The target is a viral A-type inclusion protein from a Saprospiraceae bacterium.

Target sequence: MRITLFLLISFFCSCNEKQKAAEPAQNPLYEEVMAIHDQVMPEMTTIHNLKKDLKALEKPETKDIILAQVKGLNDADEAMMTWMAAFKVPEDKTQEEAYLLLEKEKIKQVSDLMYASMESAKKMIDSLQIQNK

Starting antibody Fv, numbered sequentially along each chain: VH: EVQLQESGPSLVKPSQTLSLTCSVTGDSVSDIYWSWIRKFPGNKLEYMGYISNRGSTFYHPSLKSRISITRDTSKNQHYLQLSSVTTEDTATYYCANLLNGYWGEGTLVTVSA VL: DIVLTQSPATLSVTPGDSVSLSCRASQSVSRRLHWYQQKSHESPRLLIKYASELESGIPSRFSGSGSGTDFTLSINSVETEDFGMYFCQQHDTLLYTFGGGTKLEIK

Folding the sequences together gives this model.
Amino acid sequence: MRITLFLLISFFCSCNEKQKAAEPAQNPLYEEVMAIHDQVMPEMTTIHNLKKDLKALEKPETKDIILAQVKGLNDADEAMMTWMAAFKVPEDKTQEEAYLLLEKEKIKQVSDLMYASMESAKKMIDSLQIQNK
Amino acid sequence: EVQLQESGPSLVKPSQTLSLTCSVTGDSVSDIYWSWIRKFPGNKLEYMGYISNRGSTFYHPSLKSRISITRDTSKNQHYLQLSSVTTEDTATYYCANLLNGYWGEGTLVTVSA
Amino acid sequence: DIVLTQSPATLSVTPGDSVSLSCRASQSVSRRLHWYQQKSHESPRLLIKYASELESGIPSRFSGSGSGTDFTLSINSVETEDFGMYFCQQHDTLLYTFGGGTKLEIK
């Protein structure tokens, strides 16, 4: 389907031969992948601060639930770092589109994991602060 | 407050291994990733690599055959080793986390016969 | 891999002047270019991300522009607290490179 879209563009434009070979760094799909990455990267700082806030609220009776939350945040951080370490656009341009579509799905899953871990941690912090009032 | 302090020899001979320690206070080496960056004479900065909160590493490809980043979570320290050094490895070495703005003061390592 | 060339190496100005700092990439980095400030004895501080997005807490007198290979950091009406070093950084996922820096100093 995605290849068909590029071909349909050439079908409707007699002078569109230059549209077929986008460079990897300027490929629109590469930019879609990186846009997801760039949106969520600042939240690495948020995740770090949430871990510190949780640890500051730790008491003997809440230790296990706080450690579980901190583990979830650490898993999200690790998922992002693992994705970045493995992300390498293939030199073979015939494989580039399939690779970037797969990586777009992977970075979306990392983003979802990060946001889910932050939401869970924020709810726990709010709950613990209410109990302390 | 988070503080980073680099330590290690200031003079290393060619062909030896450069070994540096980053001591972290105010945060945990197991809670965030930590990087090494070096600044050459003439102010050029080079990102060398990192160690993650789980101990996974990434190394800049130009250094991959010579670099090792490790940690000791019980001492709250991480370490840089750079093998087979030459005079071109003379630089100020920083441990850092770029996202949170944590930087050590840097330590100058001179590689000289 | 991607070389960032900053110019000028040193820029001497009087407080109140407006200035522009240049960063040129050896190949297109799209808009994935950040600007940092480093004052003496301080940690580097992110000013501008993605060529033109002002970081939270950074004064509005700072602005960034450009895309592809040519980028500019502008400071409108330099204040005494702005003197120091300025670096550009491009980011791939983990293959960061930095410019050589521009020193902004008092005339």
């Amino acid at each position: 389907m995605r290849i068909t879209l590029f071909l349909l563009i050439s079908f409707f434009c007699s002078c569109n031969e230059k549209q077929k070979a986008a460079e990897p760094a300027q490929n629109p799909l590469y930019e879609e992948v990186m846009a997801i990455h760039d949106q969520v990267m600042p939240e690495m700082t948020t995740i770090h601060n949430l871990k510190k806030d949780l640890k500051a609220l730790e008491k003997p009776e809440t230790k296990d639930i706080i450690l579980a939350q901190v583990k979830g945040l650490n898993d999200a951080d690790e998922a992002m770092m693992t994705w970045m370490a493995a992300f390498k656009v293939p030199e073979d341009k015939t494989q580039e589109e399939a690779y970037l579509l797969l990586e777009k799905e992977k970075i979306k899953q990392v983003s979802d994991l990060m946001y889910a871990s932050m939401e869970s941690a924020k709810k726990m912090i709010d709950s613990l602060q209410i109990q302390n009032k | 407050e988070v503080q980073l302090q680099e330590s290690g020899p200031s003079l290393v001979k060619p062909s030896q291994t450069l070994s540096l320690t980053c001591s972290v206070t105010g945060d945990s080496v197991s809670d965030i990733y930590w990087s090494w960056i070096r600044k050459f004479p003439g102010n050029k900065l080079e990102y060398m690599g990192y160690i993650s909160n789980r101990g996974s590493t990434f190394y800049h490809p130009s250094l991959k055959s010579r670099i090792s980043i490790t940690r000791d979570t019980s001492k709250n320290q991480h370490y840089l080793q750079l093998s087979s050094v030459t005079t071109e490895d003379t630089a100020t070495y920083y441990c850092a986390n770029l996202l949170n703005g944590y930087w050590g003061e840097g330590t100058l390592v001179t590689v000289s016969a | 891999d991607i070389v960032l060339t900053q110019s000028p190496a040193t820029l001497s100005v009087t407080p109140g002047d407006s200035v522009s700092l240049s960063c040129r990439a050896s190949q297109s980095v799209s808009r994935r270019l950040h600007w940092y400030q480093q004052k003496s004895h301080e940690s580097p501080r992110l000013l501008i991300k993605y060529a033109s997005e002002l970081e939270s807490g950074i004064p509005s007198r700072f602005s960034g522009s450009g895309s592809g290979t040519d980028f500019t950091l502008s400071i409108n009406s330099v204040e005494t607290e702005d003197f120091g070093m300025y670096f550009c950084q491009q980011h791939d996922t983990l293959l960061y490179t930095f410019g050589g820096g521009t020193k902004l100093e008092i005339k």

Every structure and binding outcome here is a computed prediction, and none has been tested experimentally.

## Variant 1: heavy 33

Heavy Y33 rests against target M44 and M81. What happens with Y to P at position 33?

Result: Predicted affinity decreases sharply, and no reliable binding pose emerges. Proline probably cannot cover the methionines as the aromatic ring does, and it may distort the loop. The starting design remains the reference.

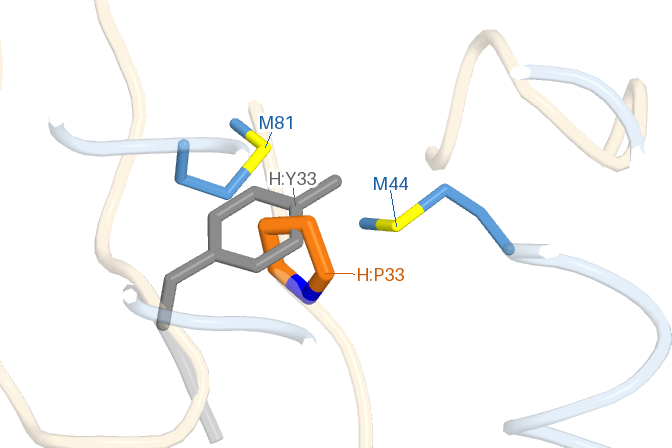
Heavy Y33P near target M44 and M81, with the old side chain gray, the new one orange and target residues blue. Here and below, any dashes link polar atoms that lie close in one sampled model; the description keeps to bonds found in a majority of the models.

## Variant 2: heavy 31 and 32

Heavy D31 forms a salt bridge with target K55 and a backbone hydrogen bond with K51, while heavy I32 touches target H48. What about D to W at position 31 with I to G at position 32?

Result: The predicted effect is negative, so neither is kept. The tryptophan lies against target H48, K51 and K55, but the glycine only grazes H48 and K51. Losing the isoleucine's packing may be the cost, though the pair cannot be separated.

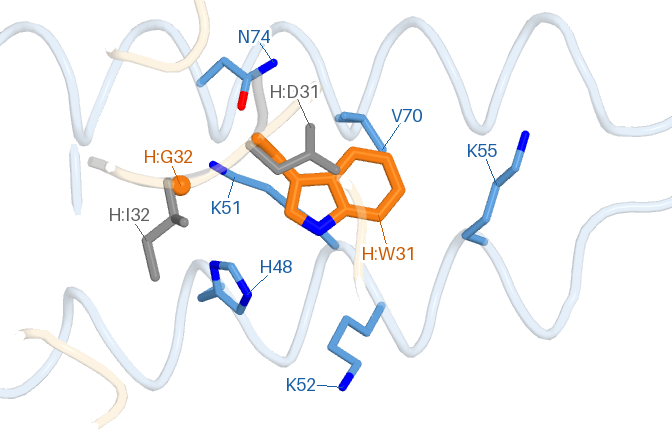
Heavy D31W and I32G near target H48, K51, K52 and K55.

## Variant 3: heavy 31, 54 and 100

Heavy D31 pairs with target K55, heavy R54 pairs with target D75 but sits near K71, and heavy N100 hydrogen-bonds to target T45. How do D to W at position 31, R to E at 54 and N to M at 100 fare?

Result: Predicted affinity increases, and this becomes the reference. Heavy W31 keeps the backbone bond and lies along target K51, K52 and K55, whose long carbon chains suit a flat ring. Heavy M100 covers target T45 and H48. Heavy E54 touches target E78 but sits near the like-charged D75. Added packing may outweigh the lost salt bridges, although no single substitution can claim the gain.

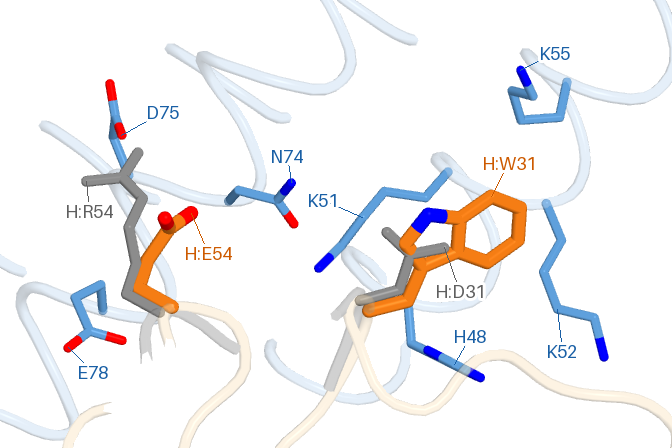
Heavy D31W and R54E near target K51, K52, K55, D75 and E78.

## Variant 4: heavy 32

Heavy I32 leans on target H48. What does I to F at position 32 do?

Result: Predicted affinity decreases. The ring still meets H48, but the binder shifts, separating heavy W31 from target K52 and light Y50 from target D38. Isoleucine's size seems to fit better, consistent with the earlier glycine variant.

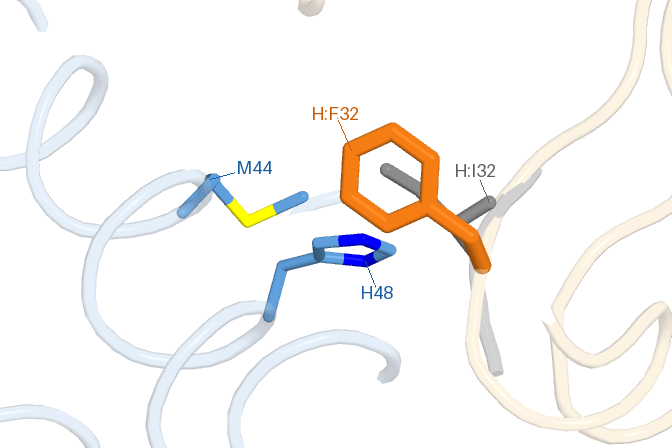
Heavy I32F near target M44 and H48.

## Variant 5: heavy 54 and 56, light 92

Heavy E54 touches target E78, heavy S56 hydrogen-bonds to it, and light D92 hydrogen-bonds to target Y30. What follows from heavy E to L at position 54, heavy S to D at 56 and light D to E at 92?

Result: The predicted effect is strongly negative. In a shifted pose, the leucine contacts target E78 and T82, the aspartate faces target D75 and E78, and the glutamate approaches target E119. Repulsion between acids is a plausible cause.

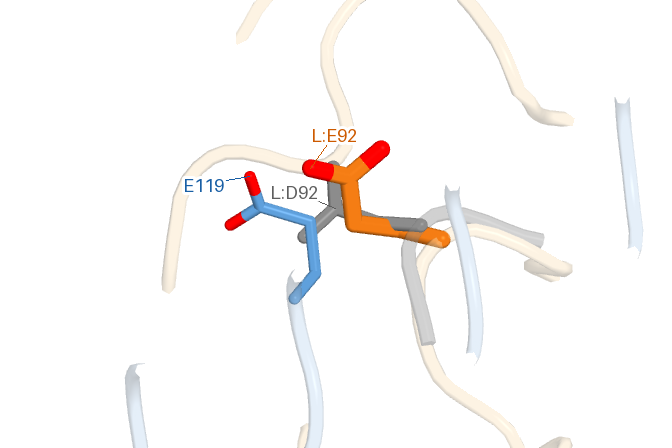
Light D92E near target E119, with the old binder laid onto the new pose.

## Variant 6: heavy 30

Heavy S30 only brushes target N74. How does S to L at position 30 play out?

Result: Predicted affinity decreases. The leucine reaches target K51 and K52, with a backbone bond to K51. However, the binder moves, and heavy G26, D27 and W31 lose hydrogen bonds. The new contacts appear to come at their neighbors' expense.

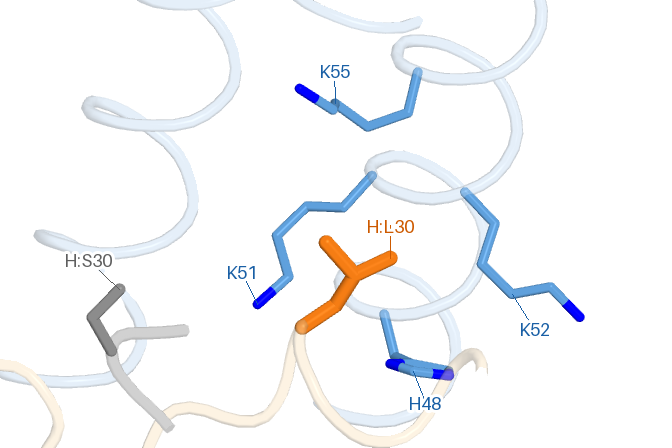
Heavy S30L near target H48, K51, K52 and K55, with the old binder laid onto the new pose.

## Variant 7: heavy 53 and 99

Heavy N53 hydrogen-bonds to target N74, and heavy L99 sits against target M44. What about N to R at position 53 with L to N at 99?

Result: There is a large decrease in predicted affinity, and the pose moves. The arginine gains a salt bridge with target D75, but the asparagine hardly reaches M44 or its neighbors. A polar group at this greasy patch may cost more than the bridge returns.

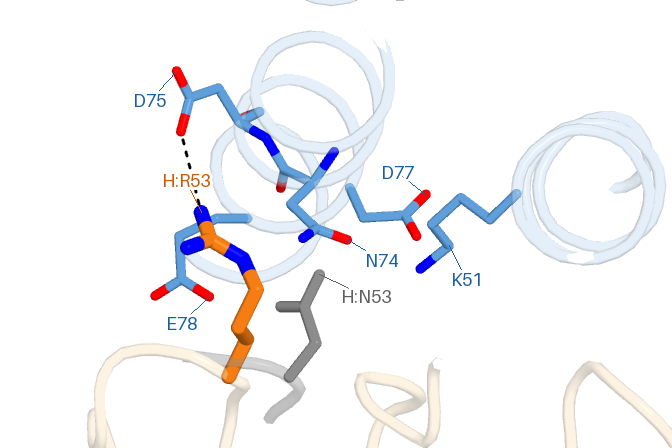
Heavy N53R near target N74, D75, D77 and E78.

## Variant 8: heavy 27 and 56, light 30

Heavy D27 hydrogen-bonds to target H48, heavy S56 does so to target E78, and light S30 grazes target E31. What comes of heavy D to L at position 27, heavy S to D at 56 and light S to T at 30?

Result: Predicted affinity decreases steeply, with no dependable pose. Leucine cannot make the side-chain bond to H48, and aspartate again brings negative charge toward E78. Either could contribute.

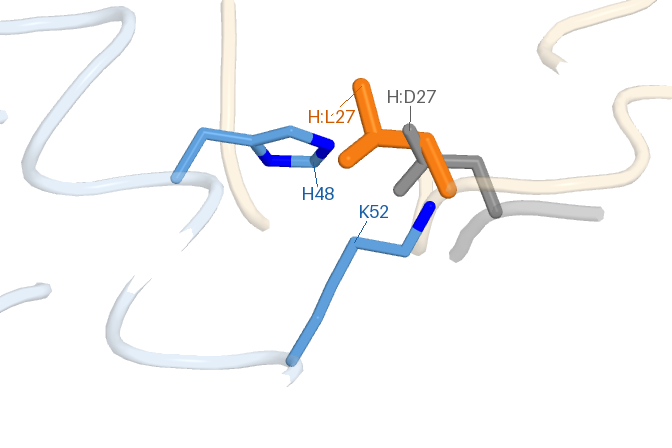
Heavy D27L near target H48 and K52, with the variant laid onto the earlier design's pose.

## Variant 9: light 92

Light D92 hydrogen-bonds to target Y30. What is the effect of D to L at position 92 alone?

Result: The predicted effect is negative. The leucine settles against target M34, the pose shifts, and light R32 loses its salt bridge with target E31. The short aspartate probably helps position this edge, which would also fit the glutamate variant.

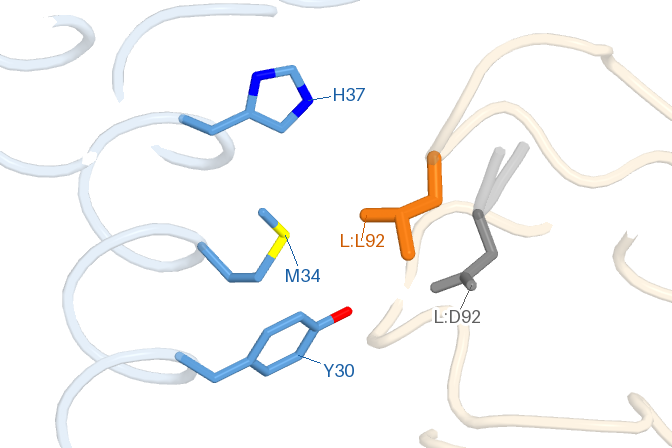
Light D92L near target Y30, M34 and H37.

## Variant 10: heavy 27 and 99, light 50

Heavy D27 bonds to target H48, heavy L99 contacts target M44, and light Y50 contacts target D38. How about heavy D to G at position 27, heavy L to P at 99 and light Y to L at 50?

Result: A large drop in predicted affinity follows, without a trustworthy pose. Each substitution removes or shrinks a contacting side chain, and proline constrains the backbone, so the cause could be shared.

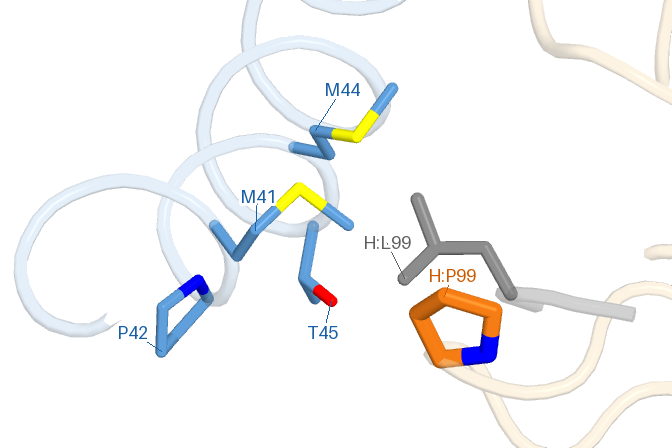
Heavy L99P near target M41, P42, M44 and T45.

## Variant 11: light 91

Light H91 makes no lasting contact with the target. What does H to G at position 91 do?

Result: Predicted affinity increases, giving a new reference. The glycine makes no steady contact either, but nearby light T93 gains target H37 and M84. Heavy D27 adds a salt bridge with target K52, as heavy G26 loses its backbone bond there. The benefit looks indirect, perhaps because a less crowded loop settles closer.

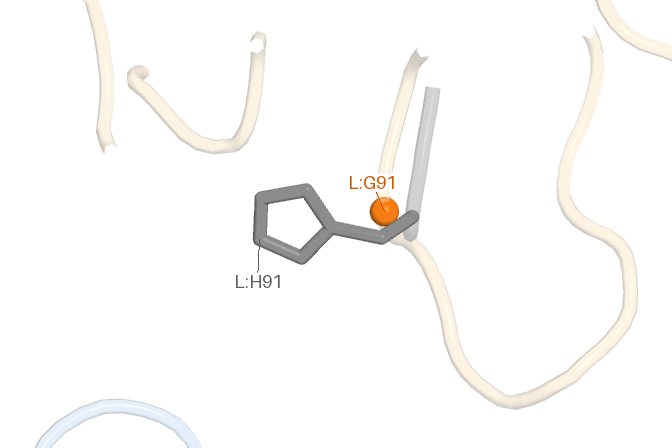
Light H91G, with no target residue close enough to draw.

## Variant 12: heavy 53, light 93

Heavy N53 bonds to the backbone of target N74, and light T93 nestles among target M34, H37, W83, M84 and F87. What happens with heavy N to Y at position 53 and light T to I at 93?

Result: Predicted affinity decreases. The isoleucine touches the same residues, while the tyrosine contacts N74 without the hydrogen bond. The pose shifts, costing heavy D27 its salt bridge. The extra bulk may unseat the binder.

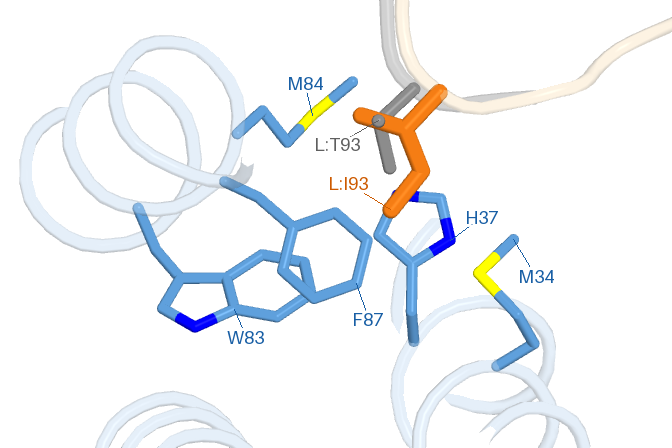
Light T93I among target M34, H37, W83, M84 and F87.

## Variant 13: heavy 52, light 30

Heavy S52 hydrogen-bonds to target E78, and light S30 skims target E31. What about heavy S to E at position 52 with light S to A at 30?

Result: The predicted effect is strongly negative, and no convincing pose remains. The likelier cause is the glutamate, which replaces a hydrogen-bond donor with a like charge beside E78.

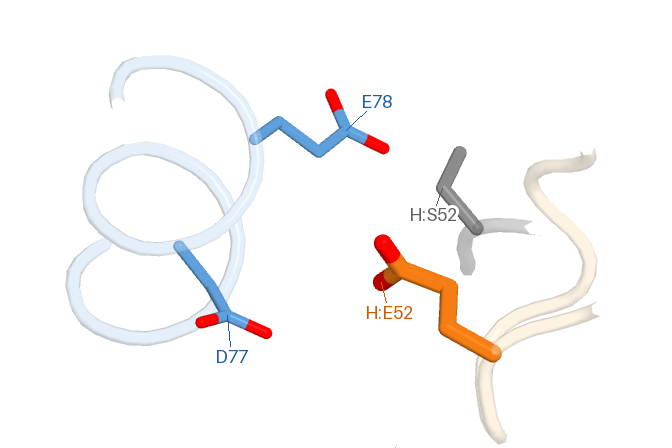
Heavy S52E near target D77 and E78.

## Variant 14: heavy 50 and 102, light 94

Heavy Y50 touches target M81 and bonds to its backbone, heavy Y102 brushes target H48 and K52, and light L94 covers target M84 and A85. How do heavy Y to L at position 50, heavy Y to M at 102 and light L to D at 94 fare?

Result: Predicted affinity decreases greatly, leaving the pose uncertain. Placing a charge against M84 and A85 is probably costly, and losing the ring at M81 may add to it.

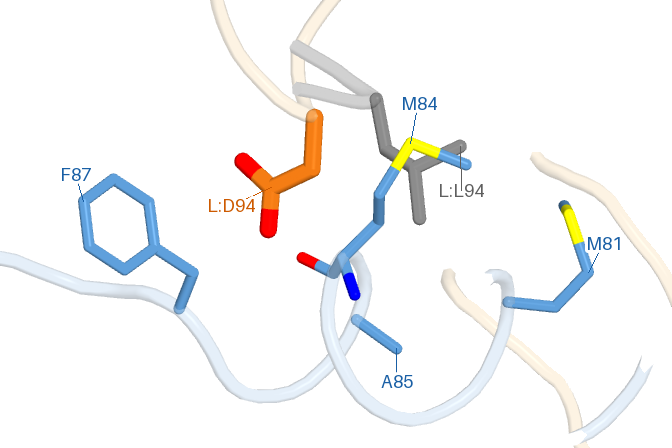
Light L94D near target M81, M84, A85 and F87, with the variant laid onto the earlier design's pose.

## Variant 15: position 50 in both chains

Heavy Y50 contacts and hydrogen-bonds to target M81, while light Y50 now rests on target P42. What follows from heavy Y to F at position 50 and light Y to W at position 50?

Result: The predicted effect is positive, and both substitutions are kept. Heavy F50 still covers M81, so the hydroxyl appears dispensable. Light W50 spans target D38 and P42. Its broader ring may supply the gain, but neither substitution is tested alone.

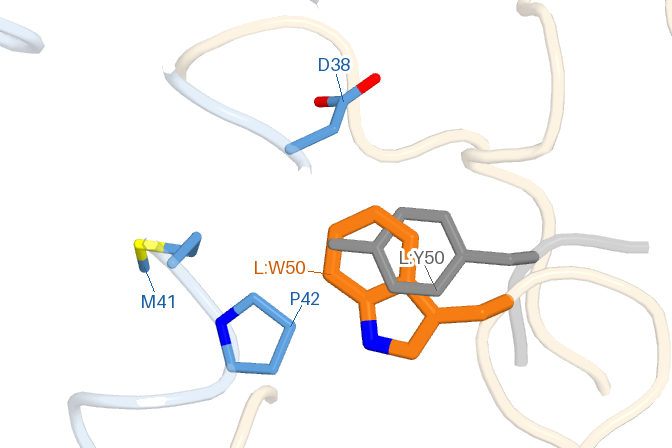
Light Y50W near target D38, M41 and P42.

## What the predictions favor

Variant 15 is the best design overall, with a confidently modelled interface and much higher predicted affinity than the start. It carries heavy W31, F50, E54 and M100, plus light W50 and G91.

Final sequence: VH: EVQLQESGPSLVKPSQTLSLTCSVTGDSVSWIYWSWIRKFPGNKLEYMGFISNEGSTFYHPSLKSRISITRDTSKNQHYLQLSSVTTEDTATYYCANLLMGYWGEGTLVTVSA VL: DIVLTQSPATLSVTPGDSVSLSCRASQSVSRRLHWYQQKSHESPRLLIKWASELESGIPSRFSGSGSGTDFTLSINSVETEDFGMYFCQQGDTLLYTFGGGTKLEIK

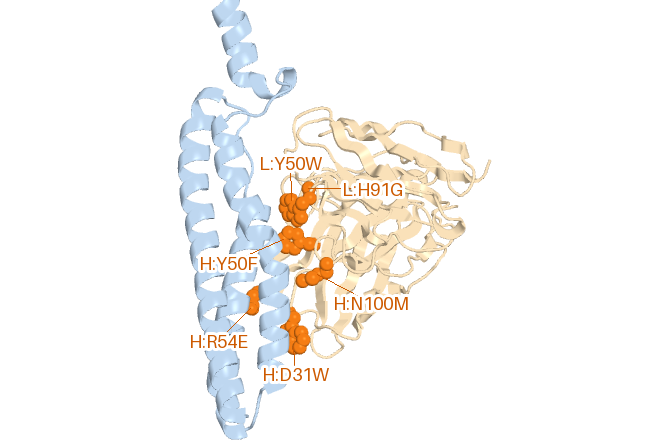
The whole final complex, with the target pale blue, the binder pale orange and side chains that differ from the start as orange spheres.

The predictions favor a nonpolar core over the target's methionine-rich helices. That means rings at heavy 33 and 50 against target M81, and leucines at heavy 99 and light 94 against target M44 and M84. Around it, heavy I32 and M100 meet target H48, heavy W31 lies along target lysines, and light W50 covers target D38 and P42, though the tryptophans and methionine are supported only in combinations.

Short polar side chains appear to anchor the edges: heavy D27 at target H48 and K52, heavy N53 at target N74, heavy S52 and S56 at target E78, and light D92 at target Y30. Glycine is preferred to histidine at light 91.

The modelled outcomes argue against acids at heavy 52 and 56, although one is tolerated at 54. They also discourage proline or polar replacements in the core, and extra bulk at heavy 30 or 32, where it comes with a shifted pose and lost neighboring contacts.